Fitting a nanobody to the surface of peptide deformylase

A binder has little to grip on a patch of short helices and loops. At this site on bacterial peptide deformylase, leucine, valine and proline side chains lie among aspartates and arginines, so a partner has to cover nonpolar surface without stranding charged groups away from water. A script explored that problem by mutating a nanobody, each time starting from the best design so far. All the structures and binding effects described here were computed, and none was measured in a laboratory.

The target sequence was: MATLDIKFLPDPILRRKARPVSRVDARIQRLLDDMLETMYASNGVGLAAPQVGISQRLIVLDIGDGPIRVVNPRLTFLGDEEELATEGCLSVPGVVGDVWRSLRILVRGLDENGRSLKLQAEGFLARAFQHEVDHLDGVLFVDKASDVRPITTEEAPEEDLEEGAPLDQTARSA

The starting nanobody was: QVQLQESGGGLVQAGGSLRLSCAASGSLSDDDILGWYRQAPGKQREFVAISIAKATVYAGSVKGRFTISRDNAKNTVYLQMNSLEPEDTAVYYCNVETYPGEYWGQGTQVTVSA

Structure prediction before any mutation:
Amino acid sequence: MATLDIKFLPDPILRRKARPVSRVDARIQRLLDDMLETMYASNGVGLAAPQVGISQRLIVLDIGDGPIRVVNPRLTFLGDEEELATEGCLSVPGVVGDVWRSLRILVRGLDENGRSLKLQAEGFLARAFQHEVDHLDGVLFVDKASDVRPITTEEAPEEDLEEGAPLDQTARSA
Amino acid sequence: QVQLQESGGGLVQAGGSLRLSCAASGSLSDDDILGWYRQAPGKQREFVAISIAKATVYAGSVKGRFTISRDNAKNTVYLQMNSLEPEDTAVYYCNVETYPGEYWGQGTQVTVSA
Repeated sequence: MATLDIKFLPDPILRRKARPVSRVDARIQRLLDDMLETMYASNGVGLAAPQVGISQRLIVLDIGDGPIRVVNPRLTFLGDEEELATEGCLSVPGVVGDVWRSLRILVRGLDENGRSLKLQAEGFLARAFQHEVDHLDGVLFVDKASDVRPITTEEAPEEDLEEGAPLDQTARSA
Repeated sequence: QVQLQESGGGLVQAGGSLRLSCAASGSLSDDDILGWYRQAPGKQREFVAISIAKATVYAGSVKGRFTISRDNAKNTVYLQMNSLEPEDTAVYYCNVETYPGEYWGQGTQVTVSA
């Protein structure tokens, strides 16, 4: 298993719309596993394939309940409730900002075995999915955020330095 | 490959204003990260302002007084500095991050007298 190199703005791969995967084969399974290792090594809670130089529709997440792998994810918003919270991104280092996200979503796609995946997410998990799926469309949190600001030492011990607005085990969105 | 040239520095009294310009030798894109940094004598270079995506970010010591902007037709980045204080005295550097390179200007001196 290997960690992958993280790409940073202004690398244009972060602005491309990633292509769907036609089949989940052994190569895709290996990429998903390498993405998870890269996510964990960077203390992130999510990672999208463009962030590691791969313009395919792959995401991985783990908000503390174990890894989730999704191929060709699609999101449906459930209701109109939103929540404002601070986000950061490994690919936009040194800044955080406040982003409104839908509180509840439905996630569809394929799992690592190519089988249909359907998952209802809410709260922090819903935020993480929306953040990572945005990467697949070339959208970064700084495109949506208000109050974009440097990470400071006073923010560092709380929710902002390790990124990921929420908290407890925290970690950062990639 | 990209060359940056700052201008607009000089001597100004406290409370005054200056506008710094940074001319780039190549086209600037909206995804390029544009910035101003400064270095006072005996200190490390410090962040002043950046333009990243559609956001602008300022150091706390200059927020509300300084404004970064750009003119794409002239490939020029600006720093409008208002309400200058003696503590703003420094060499100011323009920075542009493009894919795949990062470029710095040679700097322009700003001196704010009491």

Residues are numbered sequentially along each chain, without an antibody numbering scheme. In the starting model, the binder's CDR1 and CDR3 loops met the target between L9 and R15, while CDR2 reached target L9, V142 and the loop from V148 to P150.

The first step combined V57->F in CDR2 with T98->Y in CDR3. Binder V57 had rested against target V148, R149 and P150, while T98 only grazed P10. Versus the starting design, the pair was predicted to bind far worse, and it was dropped. The model found no reliable placement for the nanobody. A phenyl ring may have been too bulky where valine already fitted, though the tyrosine could also have been responsible.

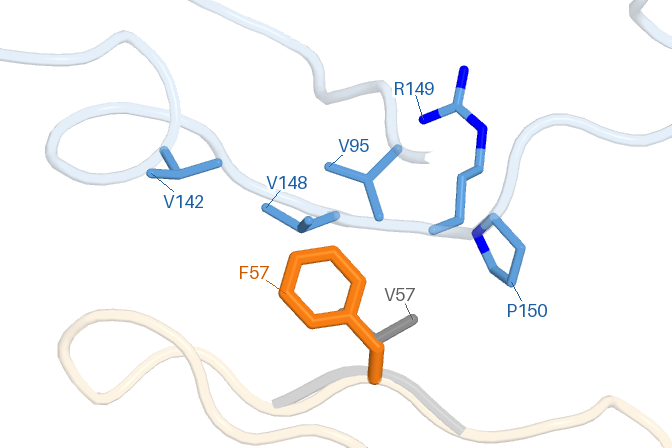
V57->F, overlaid on the earlier design's pose near target V148, R149 and P150, with the old side chain in gray, the new one in orange and target residues in blue. Throughout, dashed lines are the polar contacts of just the one model drawn; the text goes by what most predictions agree on, which may be fewer bonds.

Next came I33->E in CDR1 and I52->L in CDR2, replacing isoleucines that both leaned on target L9. The computed call was much worse, so neither was kept. Again, no convincing complex emerged. Putting a carboxylate against leucine would plausibly cost hydration with nothing in return, but this step could not separate that from the change of shape at 52.

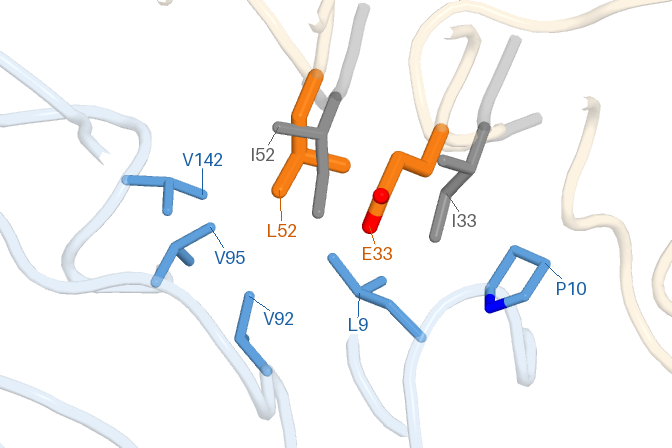
I33->E and I52->L with target L9, P10, V92, V95 and V142.

The following step paired T56->S in CDR2 with Y99->F in CDR3. Binder T56 had brushed target V148, and Y99 had lain against D11 and P12. Predicted affinity improved, and both mutations were carried forward. S56 remained peripheral, while F99 kept the tyrosine's partners and added target P10. Aromatic faces sit well against proline rings, which makes the extra coverage an attractive explanation, although the serine may have contributed.

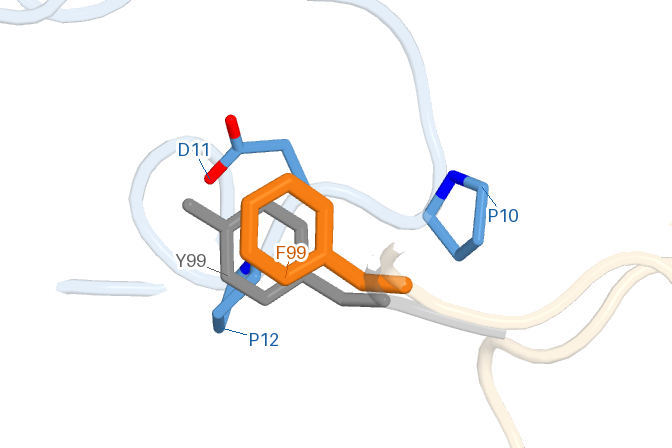
Y99->F beside target P10, D11 and P12.

I33->V was then tried with Y58->A in CDR2. In the current model, binder I33 only lightly touched target L9 and P10, and Y58 skimmed P150. Computed binding went down against the best design so far. V33 retained a faint contact with L9 but no longer reached P10, and A58 still skimmed P150. Both mutations removed nonpolar bulk, which might have loosened the interface or the binder's own loops.

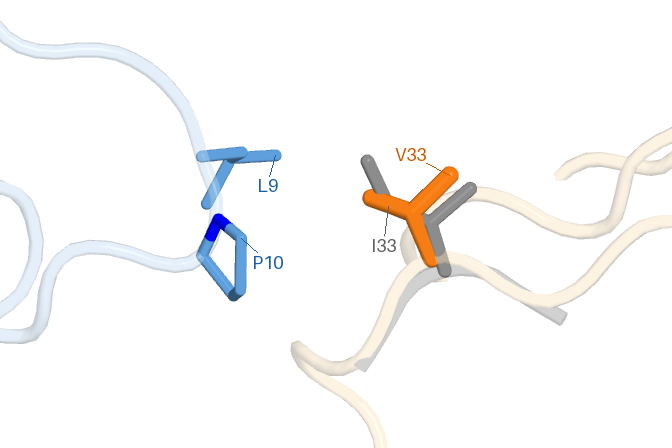
I33->V with target L9 and P10.

D31->Y altered a CDR1 aspartate that lay against target R15 and formed a salt bridge with it. In this binder, the mutation sharply reduced predicted binding. The nanobody no longer had a dependable position on the target. Tyrosine is neutral and much larger, so the likely causes were loss of the charge pair, crowding, or both.

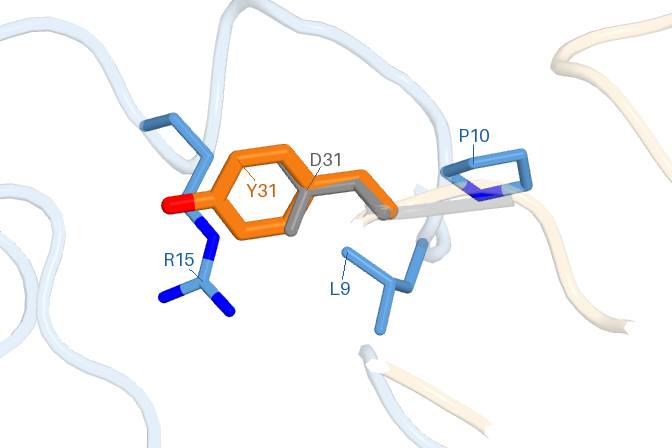
D31->Y, overlaid on the earlier design's pose near target L9, P10 and R15.

A53->V enlarged a CDR2 side chain that sat against target V142. For modelled binding, this was beneficial, and the variant became the best design so far. V53 kept the same partner, while neighboring binder I52 lost a contact with target V92. Valine's extra methyl groups probably filled the space against V142 more fully, enough to outweigh that loss.

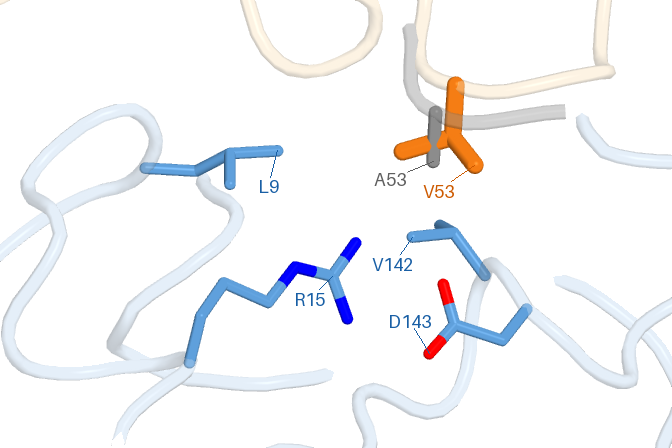
A53->V among target L9, R15, V142 and D143.

T98->I replaced the CDR3 threonine at the fringe of target P10. Compared with the best design so far, it was predicted to bind worse. Isoleucine made only the same glancing contact, so the interface offered no clear explanation. Perhaps it added nonpolar surface in a place where little could be buried.

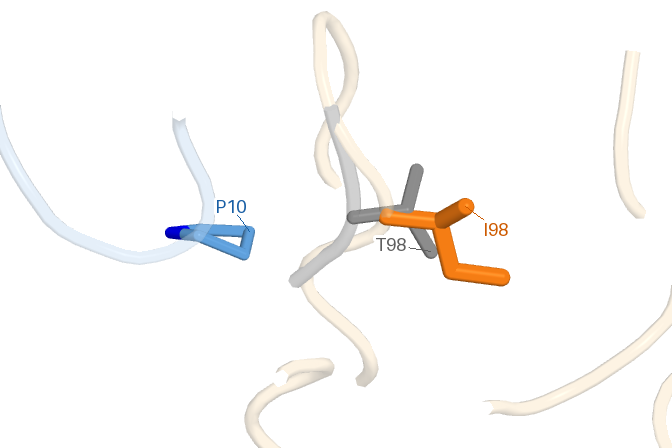
T98->I near target P10.

E97->R reversed a charge in CDR3, at a residue that by now only just reached target P10. The prediction came out better, and the arginine was kept. It too hardly touched P10, and no new salt bridge appeared. The contacts did not account for the gain, but the target is acidic overall, so a less negative binder may have been favored at longer range.

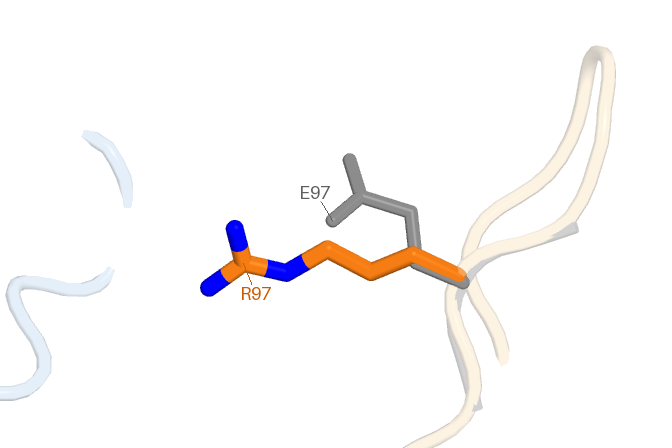
E97->R, with the old binder overlaid on the new pose and no target residue close enough to be drawn.

Y58->N and F99->L came together, replacing the ring that skimmed target P150 and the ring that covered P10, D11 and P12. Computed affinity worsened greatly, and both were discarded. The model could not settle on a bound arrangement. Leucine is hydrophobic but lacks a flat face, which may have mattered against the prolines, though the change at 58 clouded that reading.

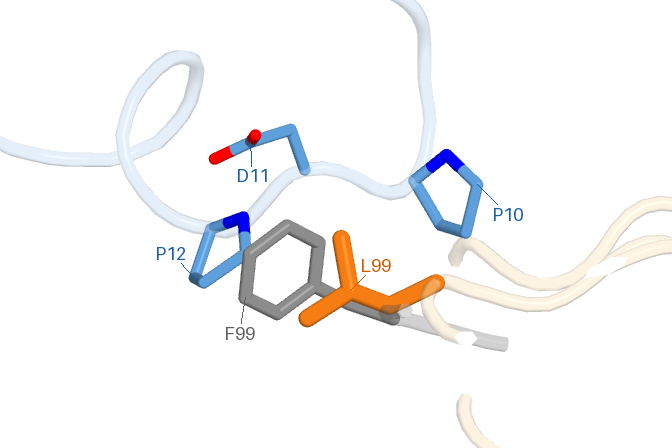
F99->L beside target P10, D11 and P12.

Another step joined S56->A with F99->V. Binder S56 lay at the edge of target V148, and F99 still spanned P10 through P12. Here the predicted call for binding was down. A56 stayed marginal, while V99 held P10 but lost D11 and P12. The shorter side chain's reduced reach was the likelier cause, although it was not tested alone.

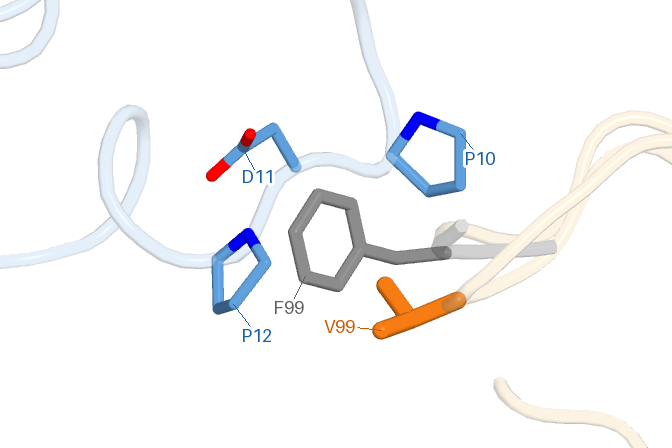
F99->V beside target P10, D11 and P12.

D31->E was combined with S56->I. Binder D31 had been touching target L9 as well as pairing with R15, and S56 had little hold on V148. Together they greatly reduced modelled binding. E31 preserved the salt bridge but lost the close packing against L9 and R15, and I56 gained nothing. Binder F47 picked up target P150, while F99 let go of P10. The longer acid may have displaced the binder slightly; whichever mutation was responsible, keeping the salt bridge was not enough.

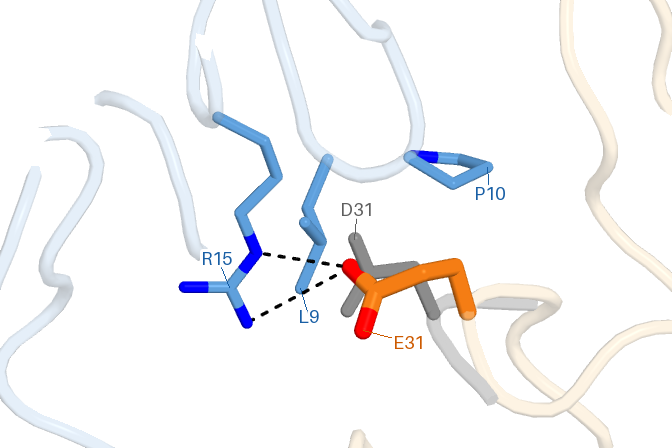
D31->E with target L9, P10 and R15.

F99->H put a smaller, more polar ring where phenylalanine covered target P10, D11 and P12. For predicted binding, it made little difference, and phenylalanine stayed. Histidine reached the same residues. This suggested that a flat ring of suitable size mattered more here than strong hydrophobicity.

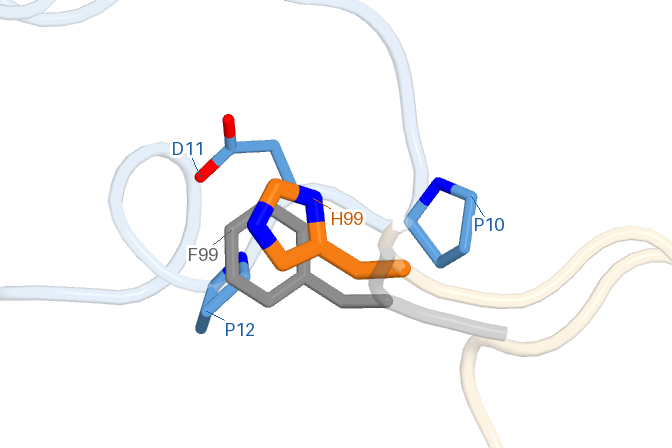
F99->H beside target P10, D11 and P12.

I33->T and F99->W changed the binder's contact with target L9 and its cover over P10 through P12. Relative to the best design so far, the pair was expected to bind far worse. T33 had no lasting contact with the target, whereas W99 kept the phenylalanine's partners and binder R97 settled against P10. Losing the L9 contact to a short, polar residue seemed a likely cause, but tryptophan's bulk could not be excluded.

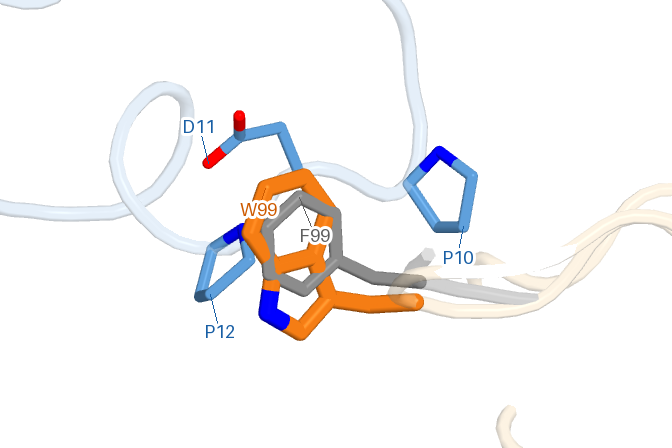
F99->W beside target P10, D11 and P12.

D32->S in CDR1 accompanied V53->L. Binder D32 had grazed target P10, and V53 had pressed against V142. The computed verdict was much worse. Both replacements kept their partners, but target P10 gained a contact with binder D31 and lost the one with F99. Leucine may have overfilled a space that suited valine, or removing the aspartate may have disturbed CDR1.

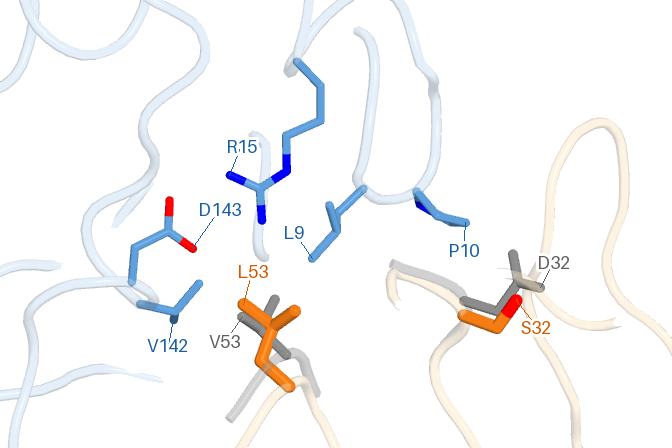
V53->L and D32->S with target L9, P10, R15, V142 and D143.

I33->Y was made alone, replacing the isoleucine against target L9. Predicted affinity worsened. Tyrosine still lay against L9, but the nanobody shifted on the target, and binder D31 came into contact with P10. The larger ring apparently could be accommodated only by moving the binder into a less favorable fit.

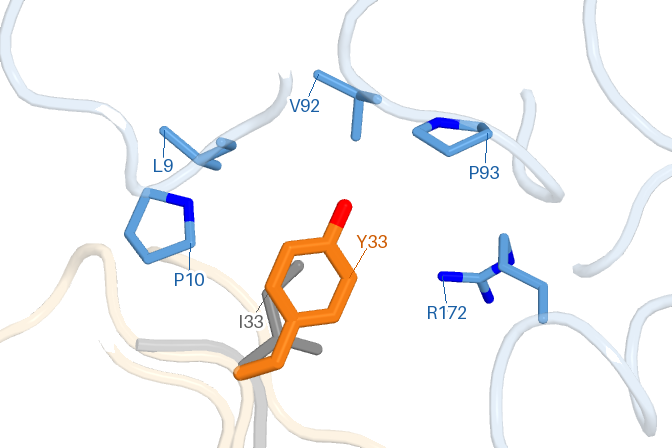
I33->Y with target L9, P10, V92, P93 and R172.

I52->L returned on its own, changing the other isoleucine that met target L9. The modelled call for binding was down. Leucine left L9 and contacted target V92 and V95 instead. These side chains are isomers, so the likely difference was branching, with isoleucine better shaped to reach L9.

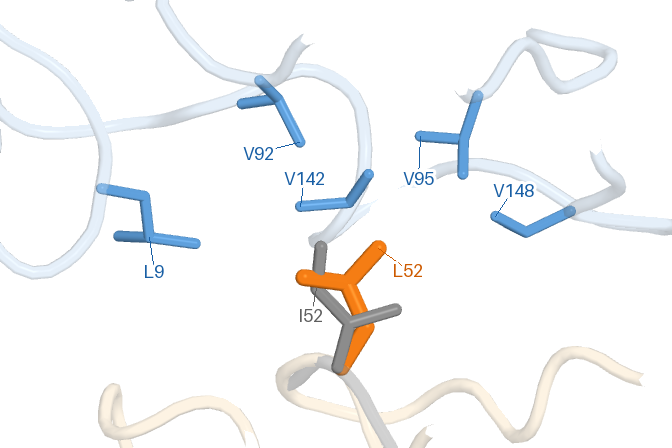
I52->L among target L9, V92, V95, V142 and V148.

R97->V removed the positive charge from a residue that scarcely touched target P10. In this binder, that reduced predicted binding, and arginine was retained. Valine made a similarly faint contact. Arginine had now outperformed both an acidic and a neutral residue, consistent with an electrostatic benefit, although no direct partner confirmed it.

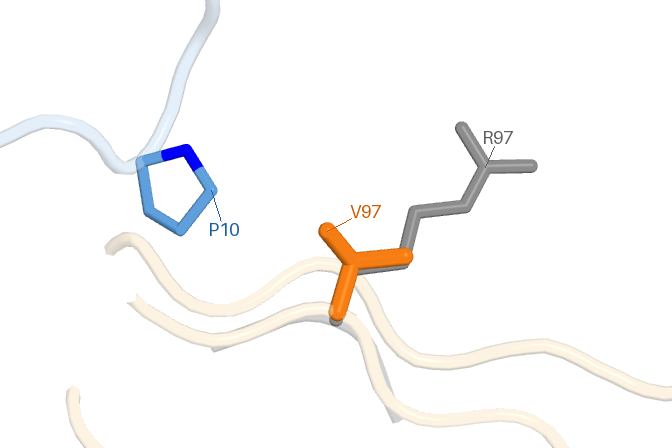
R97->V near target P10.

The best design overall carried A53->V, T56->S, E97->R and Y99->F. It was predicted to bind far better than the starting nanobody, with a confidently modelled interface.

Its sequence was: QVQLQESGGGLVQAGGSLRLSCAASGSLSDDDILGWYRQAPGKQREFVAISIVKASVYAGSVKGRFTISRDNAKNTVYLQMNSLEPEDTAVYYCNVRTFPGEYWGQGTQVTVSA

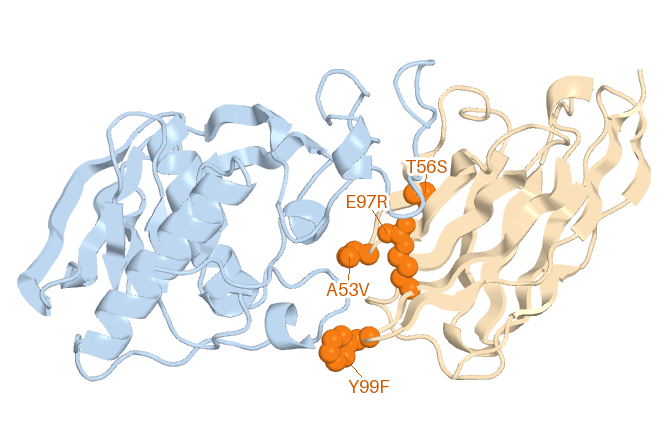
The whole final complex, with the target in pale blue, the binder in pale orange and side chains that differ from the start as orange spheres.

In that model, binder A55 met target V148, and V57 lay against V95, V148, R149 and P150. Binder K54 rested on target D143 and hydrogen bonded to its backbone, while framework F47 touched target L167. Framework E46 sat near target D168, a possible repulsion that went untested.

For this target, the predictions favor closely fitted side chains: isoleucines at binder 33 and 52 against target L9, valine at 53 against V142, and the original valine at 57 along the V148 to P150 loop. They favor aspartate at 31 to pair with target R15, a modest flat ring such as phenylalanine or histidine at 99 over P10 through P12, and arginine at 97. They argue against tyrosine at 31 or 33, leucine at 52 and isoleucine at 98. More tentatively, since these came only in pairs, they discourage short or charged residues at 33, aliphatic ones at 99, extra bulk at 53 or 57, and giving up the tyrosine at 58.